# Fitting a minibinder to Immunity protein 50

The chemical problem at this site on Immunity protein 50 from Jiangella was how to cover an exposed tryptophan surrounded by acidic side chains and loops. Burying a carboxylate costs it its water, so a binder generally has to supply charges or hydrogen bonds in return. All structures and outcomes here came from computational prediction, and real binding may differ.

Target sequence: MTPHSYAAFPSLHDVYLEDSWVLGVFPAEHEVTFRIEAVLTAAHPHYQPPKPGEQYCYALADLQIRSTAPIDHQLSGARPAVDRSGTSDLGNIDTFRPTGPSTWELRGDWGAVTVQHPHVDLALRGTTP

Starting binder, 85 residues: MSVEKVKKILKDFIEDSDSKDRYLRREIGKSKEVREVLRELAKKGNSYIVIEKGDNVYVFKAKMVGDKLKFSVLRMPKEEFEKLR

In the starting model, binder R25, R26 and F71 lay against target W21. R25 also formed salt bridges with target D89 and D109, while binder K30, R35 and K70 paired with other acids. Every mutation below was in the binder, and each variant was compared with the current lead, initially the starting design.

## Helix 3 and strand 3

The first variant, K32P with K68R, was strongly disfavored by the calculation. K32, in helix 3, had made a backbone hydrogen bond with target G53, and K68, in strand 3, had rested against target E18. The variant could not be docked reliably, leaving its contacts unknown.

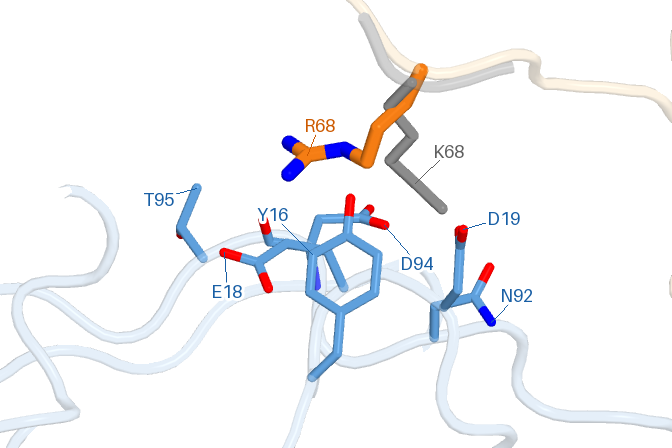
K68R laid onto the earlier pose near target E18, D19, N92 and D94, with the old side chain gray, the new one orange and target residues blue. Here and below, any dashes link polar atoms that lie close in one sampled model; the description keeps to bonds found in a majority of the models.

Pairing K32P with L74E also reduced predicted binding sharply, with no dependable complex. L74, in strand 3, had no consistent target contact. Proline lacks a backbone NH and restricts the chain, which may have disturbed the fit beside target G53.

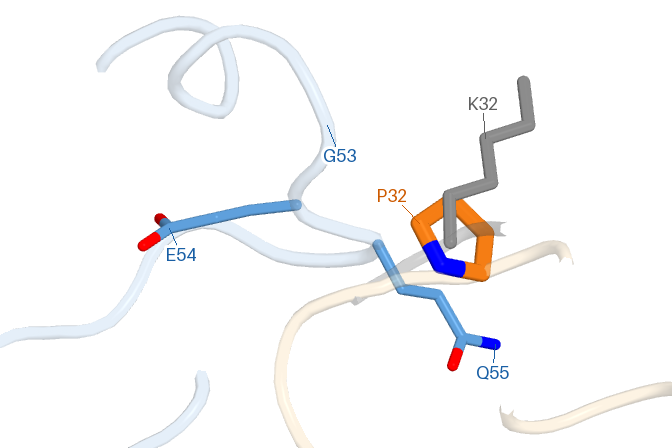
K32P beside target G53, E54 and Q55.

With D21A and K32P, predicted binding again fell steeply and the placement was uncertain. Binder D21, a loop residue, had not engaged the target, so suspicion fell on the recurring proline.

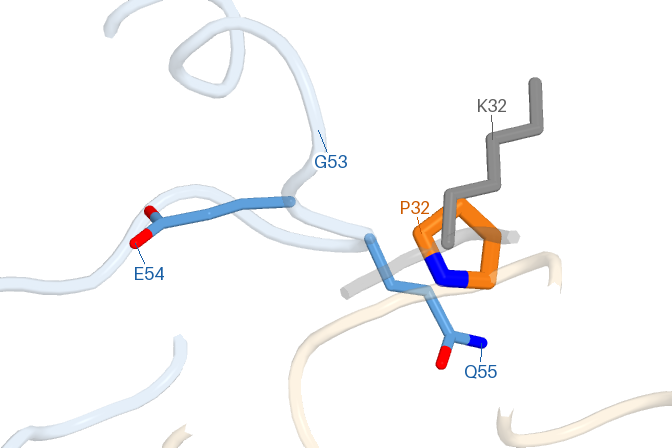
K32P and the target loop from G53 to Q55.

K32R with K68F was heavily disfavored and yielded no trustworthy pose. Arginine preserved the charge at 32, but phenylalanine removed the one beside target E18, plausibly a poor trade among carboxylates.

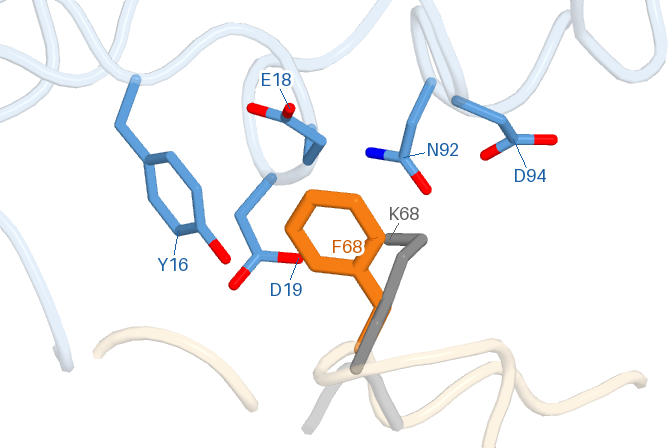
K68F laid onto the earlier pose near target Y16, E18, D19 and D94.

## Helix 2 and the tryptophan

R25E with R26V greatly reduced predicted binding. Both helix 2 arginines had covered target W21, with R25 bridging to target D89 and D109, and R26 reaching target L23 and E37. No reliable complex emerged, probably because a repulsive acid and a short hydrophobe could not replace long cationic side chains.

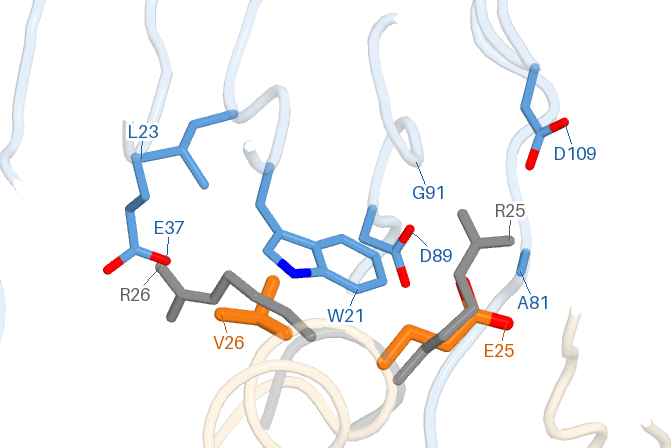
R25E and R26V laid onto the earlier pose near target W21, L23, E37, D89 and D109.

The calculation disfavored D18E with R25Q, though less severely. Binder position 18, in helix 1, made no lasting contact either way. Q25 still lay against target W21 and D89 and hydrogen-bonded to the latter, but both salt bridges vanished, suggesting that the charge mattered.

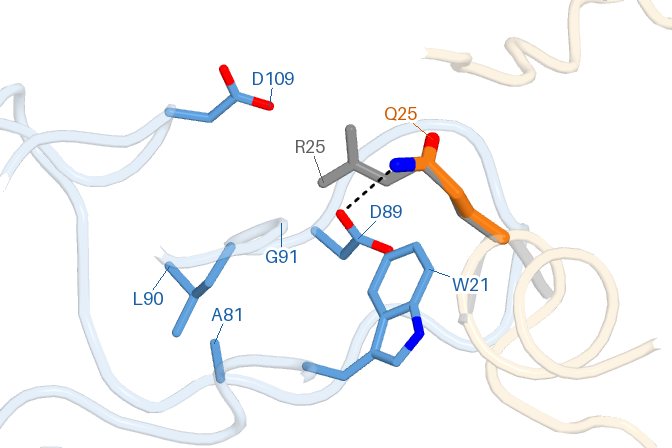
R25Q among target W21, D89 and D109.

## The flanking loops and strand 3

For Y23F with K32L, predicted binding was much reduced. Loop residue 23 went from no regular contact to grazing target S88. L32 kept the backbone bond to target G53 and added packing against Q55, while binder G29 gained a backbone hydrogen bond to target Y58. These contacts did not explain the drop.

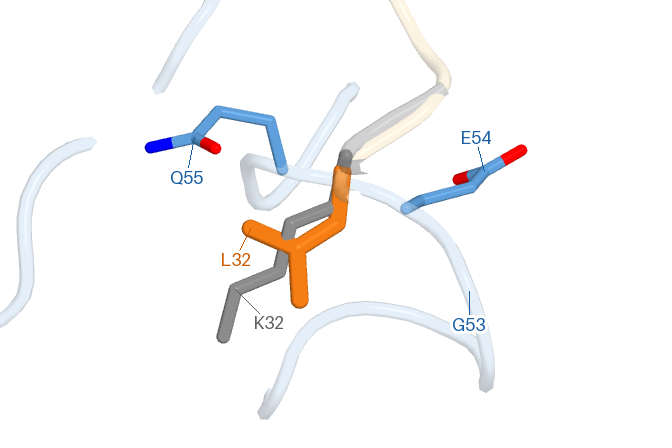
K32L next to target G53, E54 and Q55.

Y23P with K68R was favored by the calculation and became the current lead. P23 settled against target D89, which the tyrosine had not done. R68 kept the lysine's packing on target E18 and added salt bridges to D19 and D94, plus hydrogen bonds to N92 and the E18 backbone. Binder G29 also bonded to target Y58. Arginine's broad guanidinium group can serve several acceptors at once, a likely advantage here, although the two mutations shared the credit. K68R's earlier poor showing may have reflected its partner, K32P.

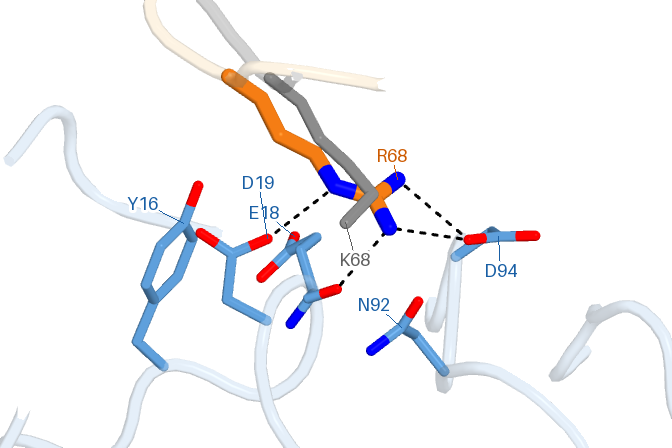
K68R among target E18, D19, N92 and D94.

Added to this lead, R22G with V34L reduced predicted binding drastically and left no convincing pose. Loop residue R22 had only skimmed target D83 and S85, and V34, in helix 3, had no stable target contact. The larger leucine might have upset the binder's own packing.

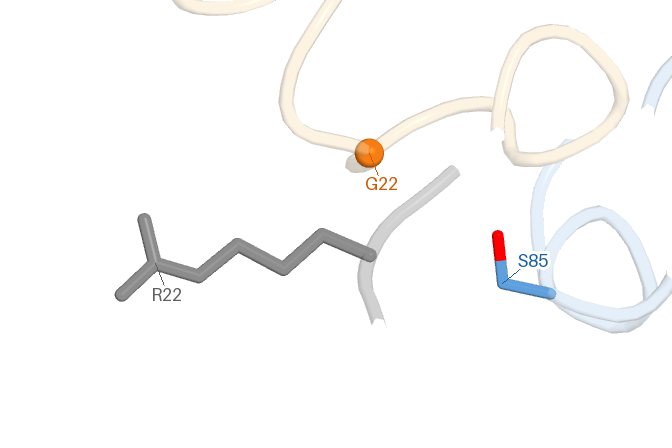
R22G laid onto the earlier pose near target S85.

D21A with K32P, repeated on the current lead, was disfavored. A21 brushed target S85 and T87, where the aspartate had brushed only S85. P32 leaned against target G53, E54 and Q55 but lost the backbone bond to G53, and the bond from binder G29 to target Y58 disappeared too. The extra packing apparently did not compensate.

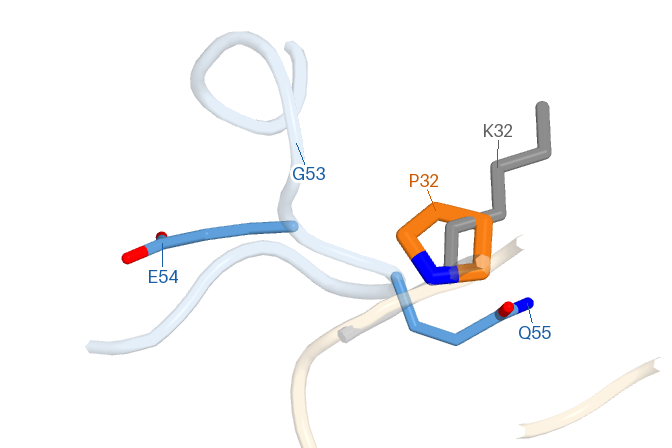
K32P against target G53, E54 and Q55.

R22G with S31N improved predicted binding, and both were carried forward in the current lead. G22 gave up arginine's faint contacts with target D83 and S85. In another loop, N31 grazed only target G53, where serine had also grazed Q55, and binder G29 lost its bond to target Y58. The contacts offered no explanation, though glycine and asparagine both suit turns and may have eased the loops. The result also made V34L the likelier culprit in the earlier R22G variant.

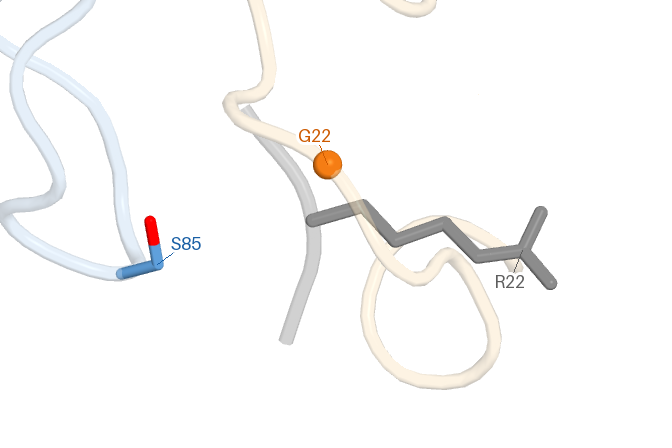
R22G near target S85.

## Around the target's G53 loop

K5E with K32P was strongly disfavored. Binder position 5, in helix 1, stayed clear of the target, while P32 exchanged the bond to target G53 for packing on Q55. Binder K30 gained a salt bridge to target E54, and binder R35 traded packing on target Q55 for a hydrogen bond. Binder R26 and R75 lost their packing on target L23 and V82, respectively, suggesting a wider shift.

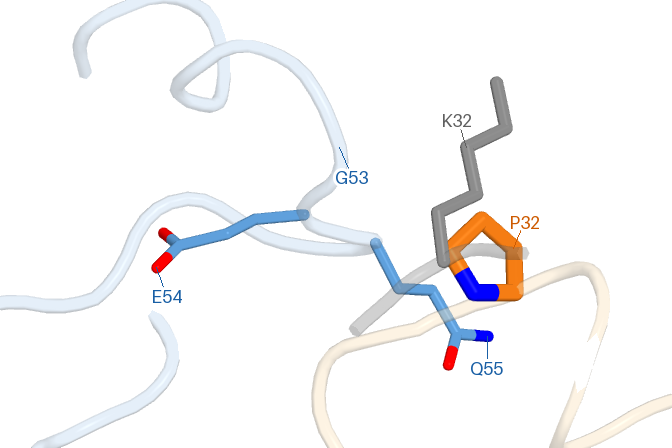
K32P alongside target G53, E54 and Q55.

Predicted binding dropped a long way with K20P and K32P. Loop position 20 had no steady contact before or after, and P32 lay along target G53 to Q55 without the backbone bond. Binder P23 came off target D89, although binder K70 recovered a salt bridge to target D94.

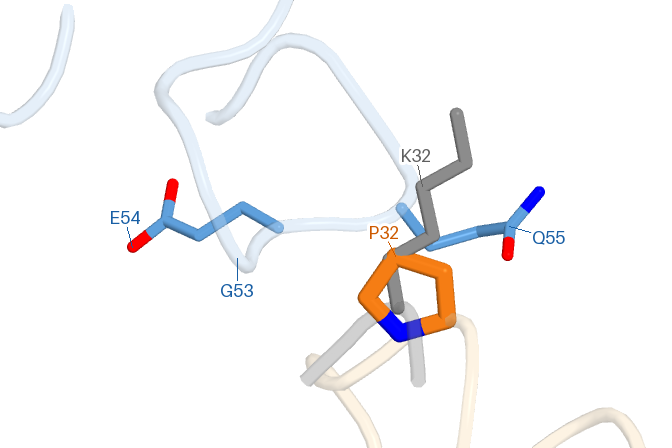
K32P by target residues G53 to Q55.

On the current lead, K32P with L74E was again heavily disfavored. P32 once more replaced the bond to target G53 with packing. E74 lost leucine's light touch on target V82, and neighboring binder R75 left V82 as well. Binder K70 bridged to target D94, evidently not enough to offset the changes.

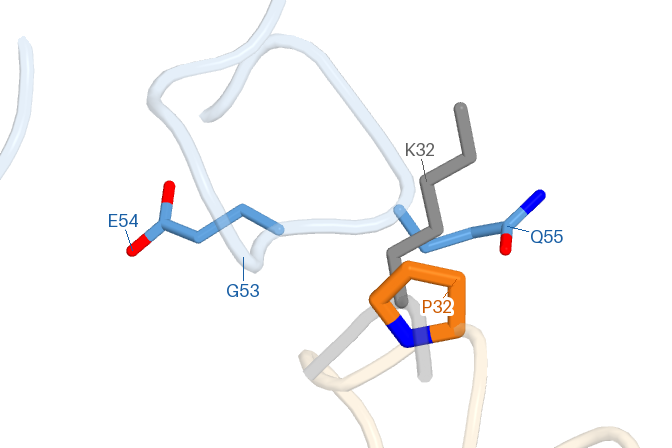
K32P with target G53, E54 and Q55.

## The acidic patches and the edges

R25S with L69R cut predicted binding severely, and no credible complex was found. Serine was presumably too short to cover target W21 and lacked the charge for D89 and D109. L69, in strand 3, had only grazed target D19, so arginine there may have disturbed the fold more than it helped the interface.

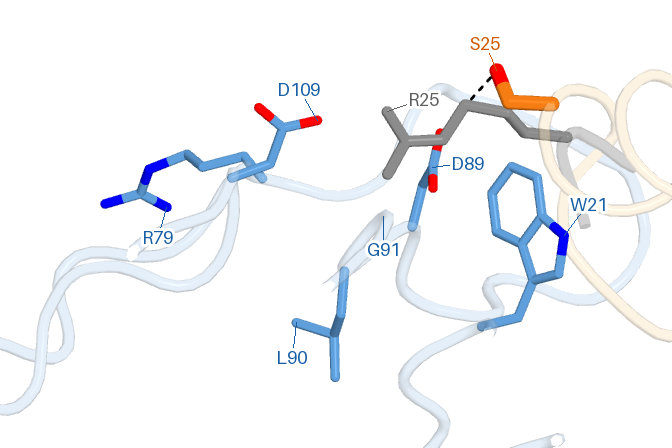
R25S near target W21, D89 and D109.

The calculation strongly disfavored D18E with K32A. Binder E18 packed against target R84, which the aspartate had merely brushed, but A32 lost the hold on target G53. Since alanine retains its backbone NH, the lysine side chain may have helped position this segment.

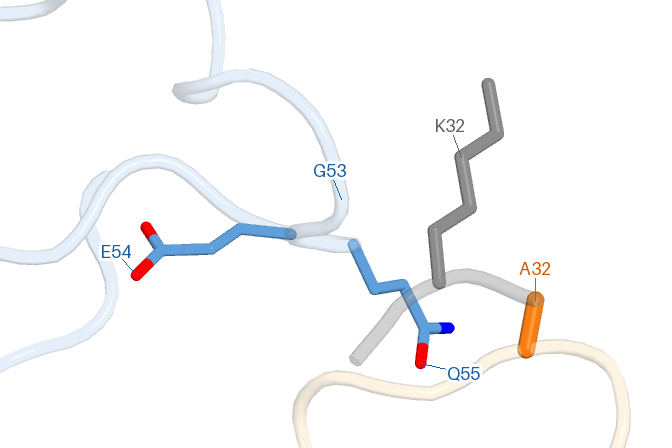
K32A near target G53, E54 and Q55.

L69T with L74I left predicted binding greatly reduced. Faint contacts with target D19 and V82, respectively, disappeared, while binder K70 gained a salt bridge to target D94. Such small changes hardly explained the outcome, and the β-branched replacements may have altered how strand 3 packed within the binder.

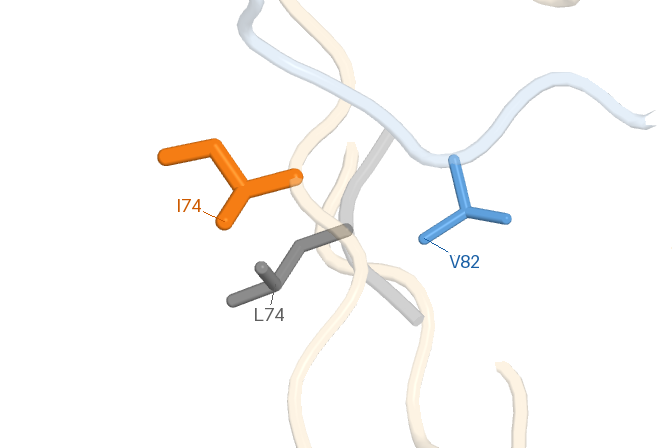
L74I near target V82.

## The interface as a whole

The best design carried R22G, Y23P, S31N and K68R. It had a confidently modelled interface, and its predicted binding was greatly improved over the start.

Final binder: MSVEKVKKILKDFIEDSDSKDGPLRREIGKNKEVREVLRELAKKGNSYIVIEKGDNVYVFKAKMVGDRLKFSVLRMPKEEFEKLR

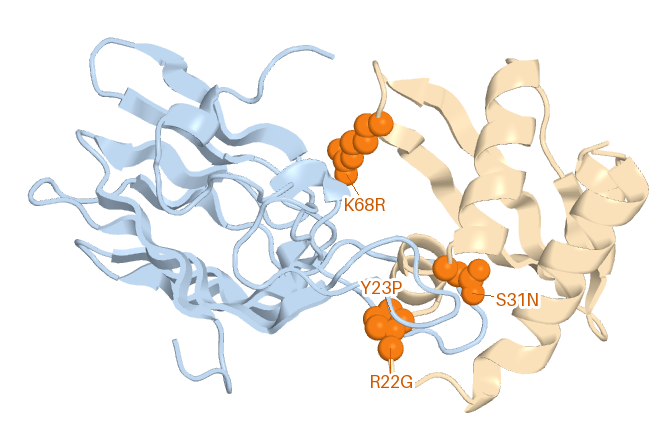
The final complex, with the target pale blue, the binder pale orange and the side chains that differ from the start as orange spheres.

The predictions favored long, positively charged side chains for this target. Binder R25 covered target W21 while pairing with D89 and D109, and binder R26 and F71 completed the tryptophan's cover. Binder R68 engaged target E18, D19, N92 and D94, while binder K30 and R35 paired with target E37 and D19, respectively. Backbone hydrogen bonds joined binder K30 to target Q55 and binder K32 to target G53. At the edge, binder P23, L24 and R75 lay against the target loop spanning V82 to D89, and G22 and N31 were favored together for no clear contact-based reason.

The calculations argued against neutral or acidic residues at binder position 25, an aromatic at 68, and changes to V34, L69 or L74. They also favored keeping K32, since every variant with proline, arginine, leucine or alanine there was disfavored, even when the backbone bond survived. Because all mutations came in pairs, these preferences for individual positions remained inferences.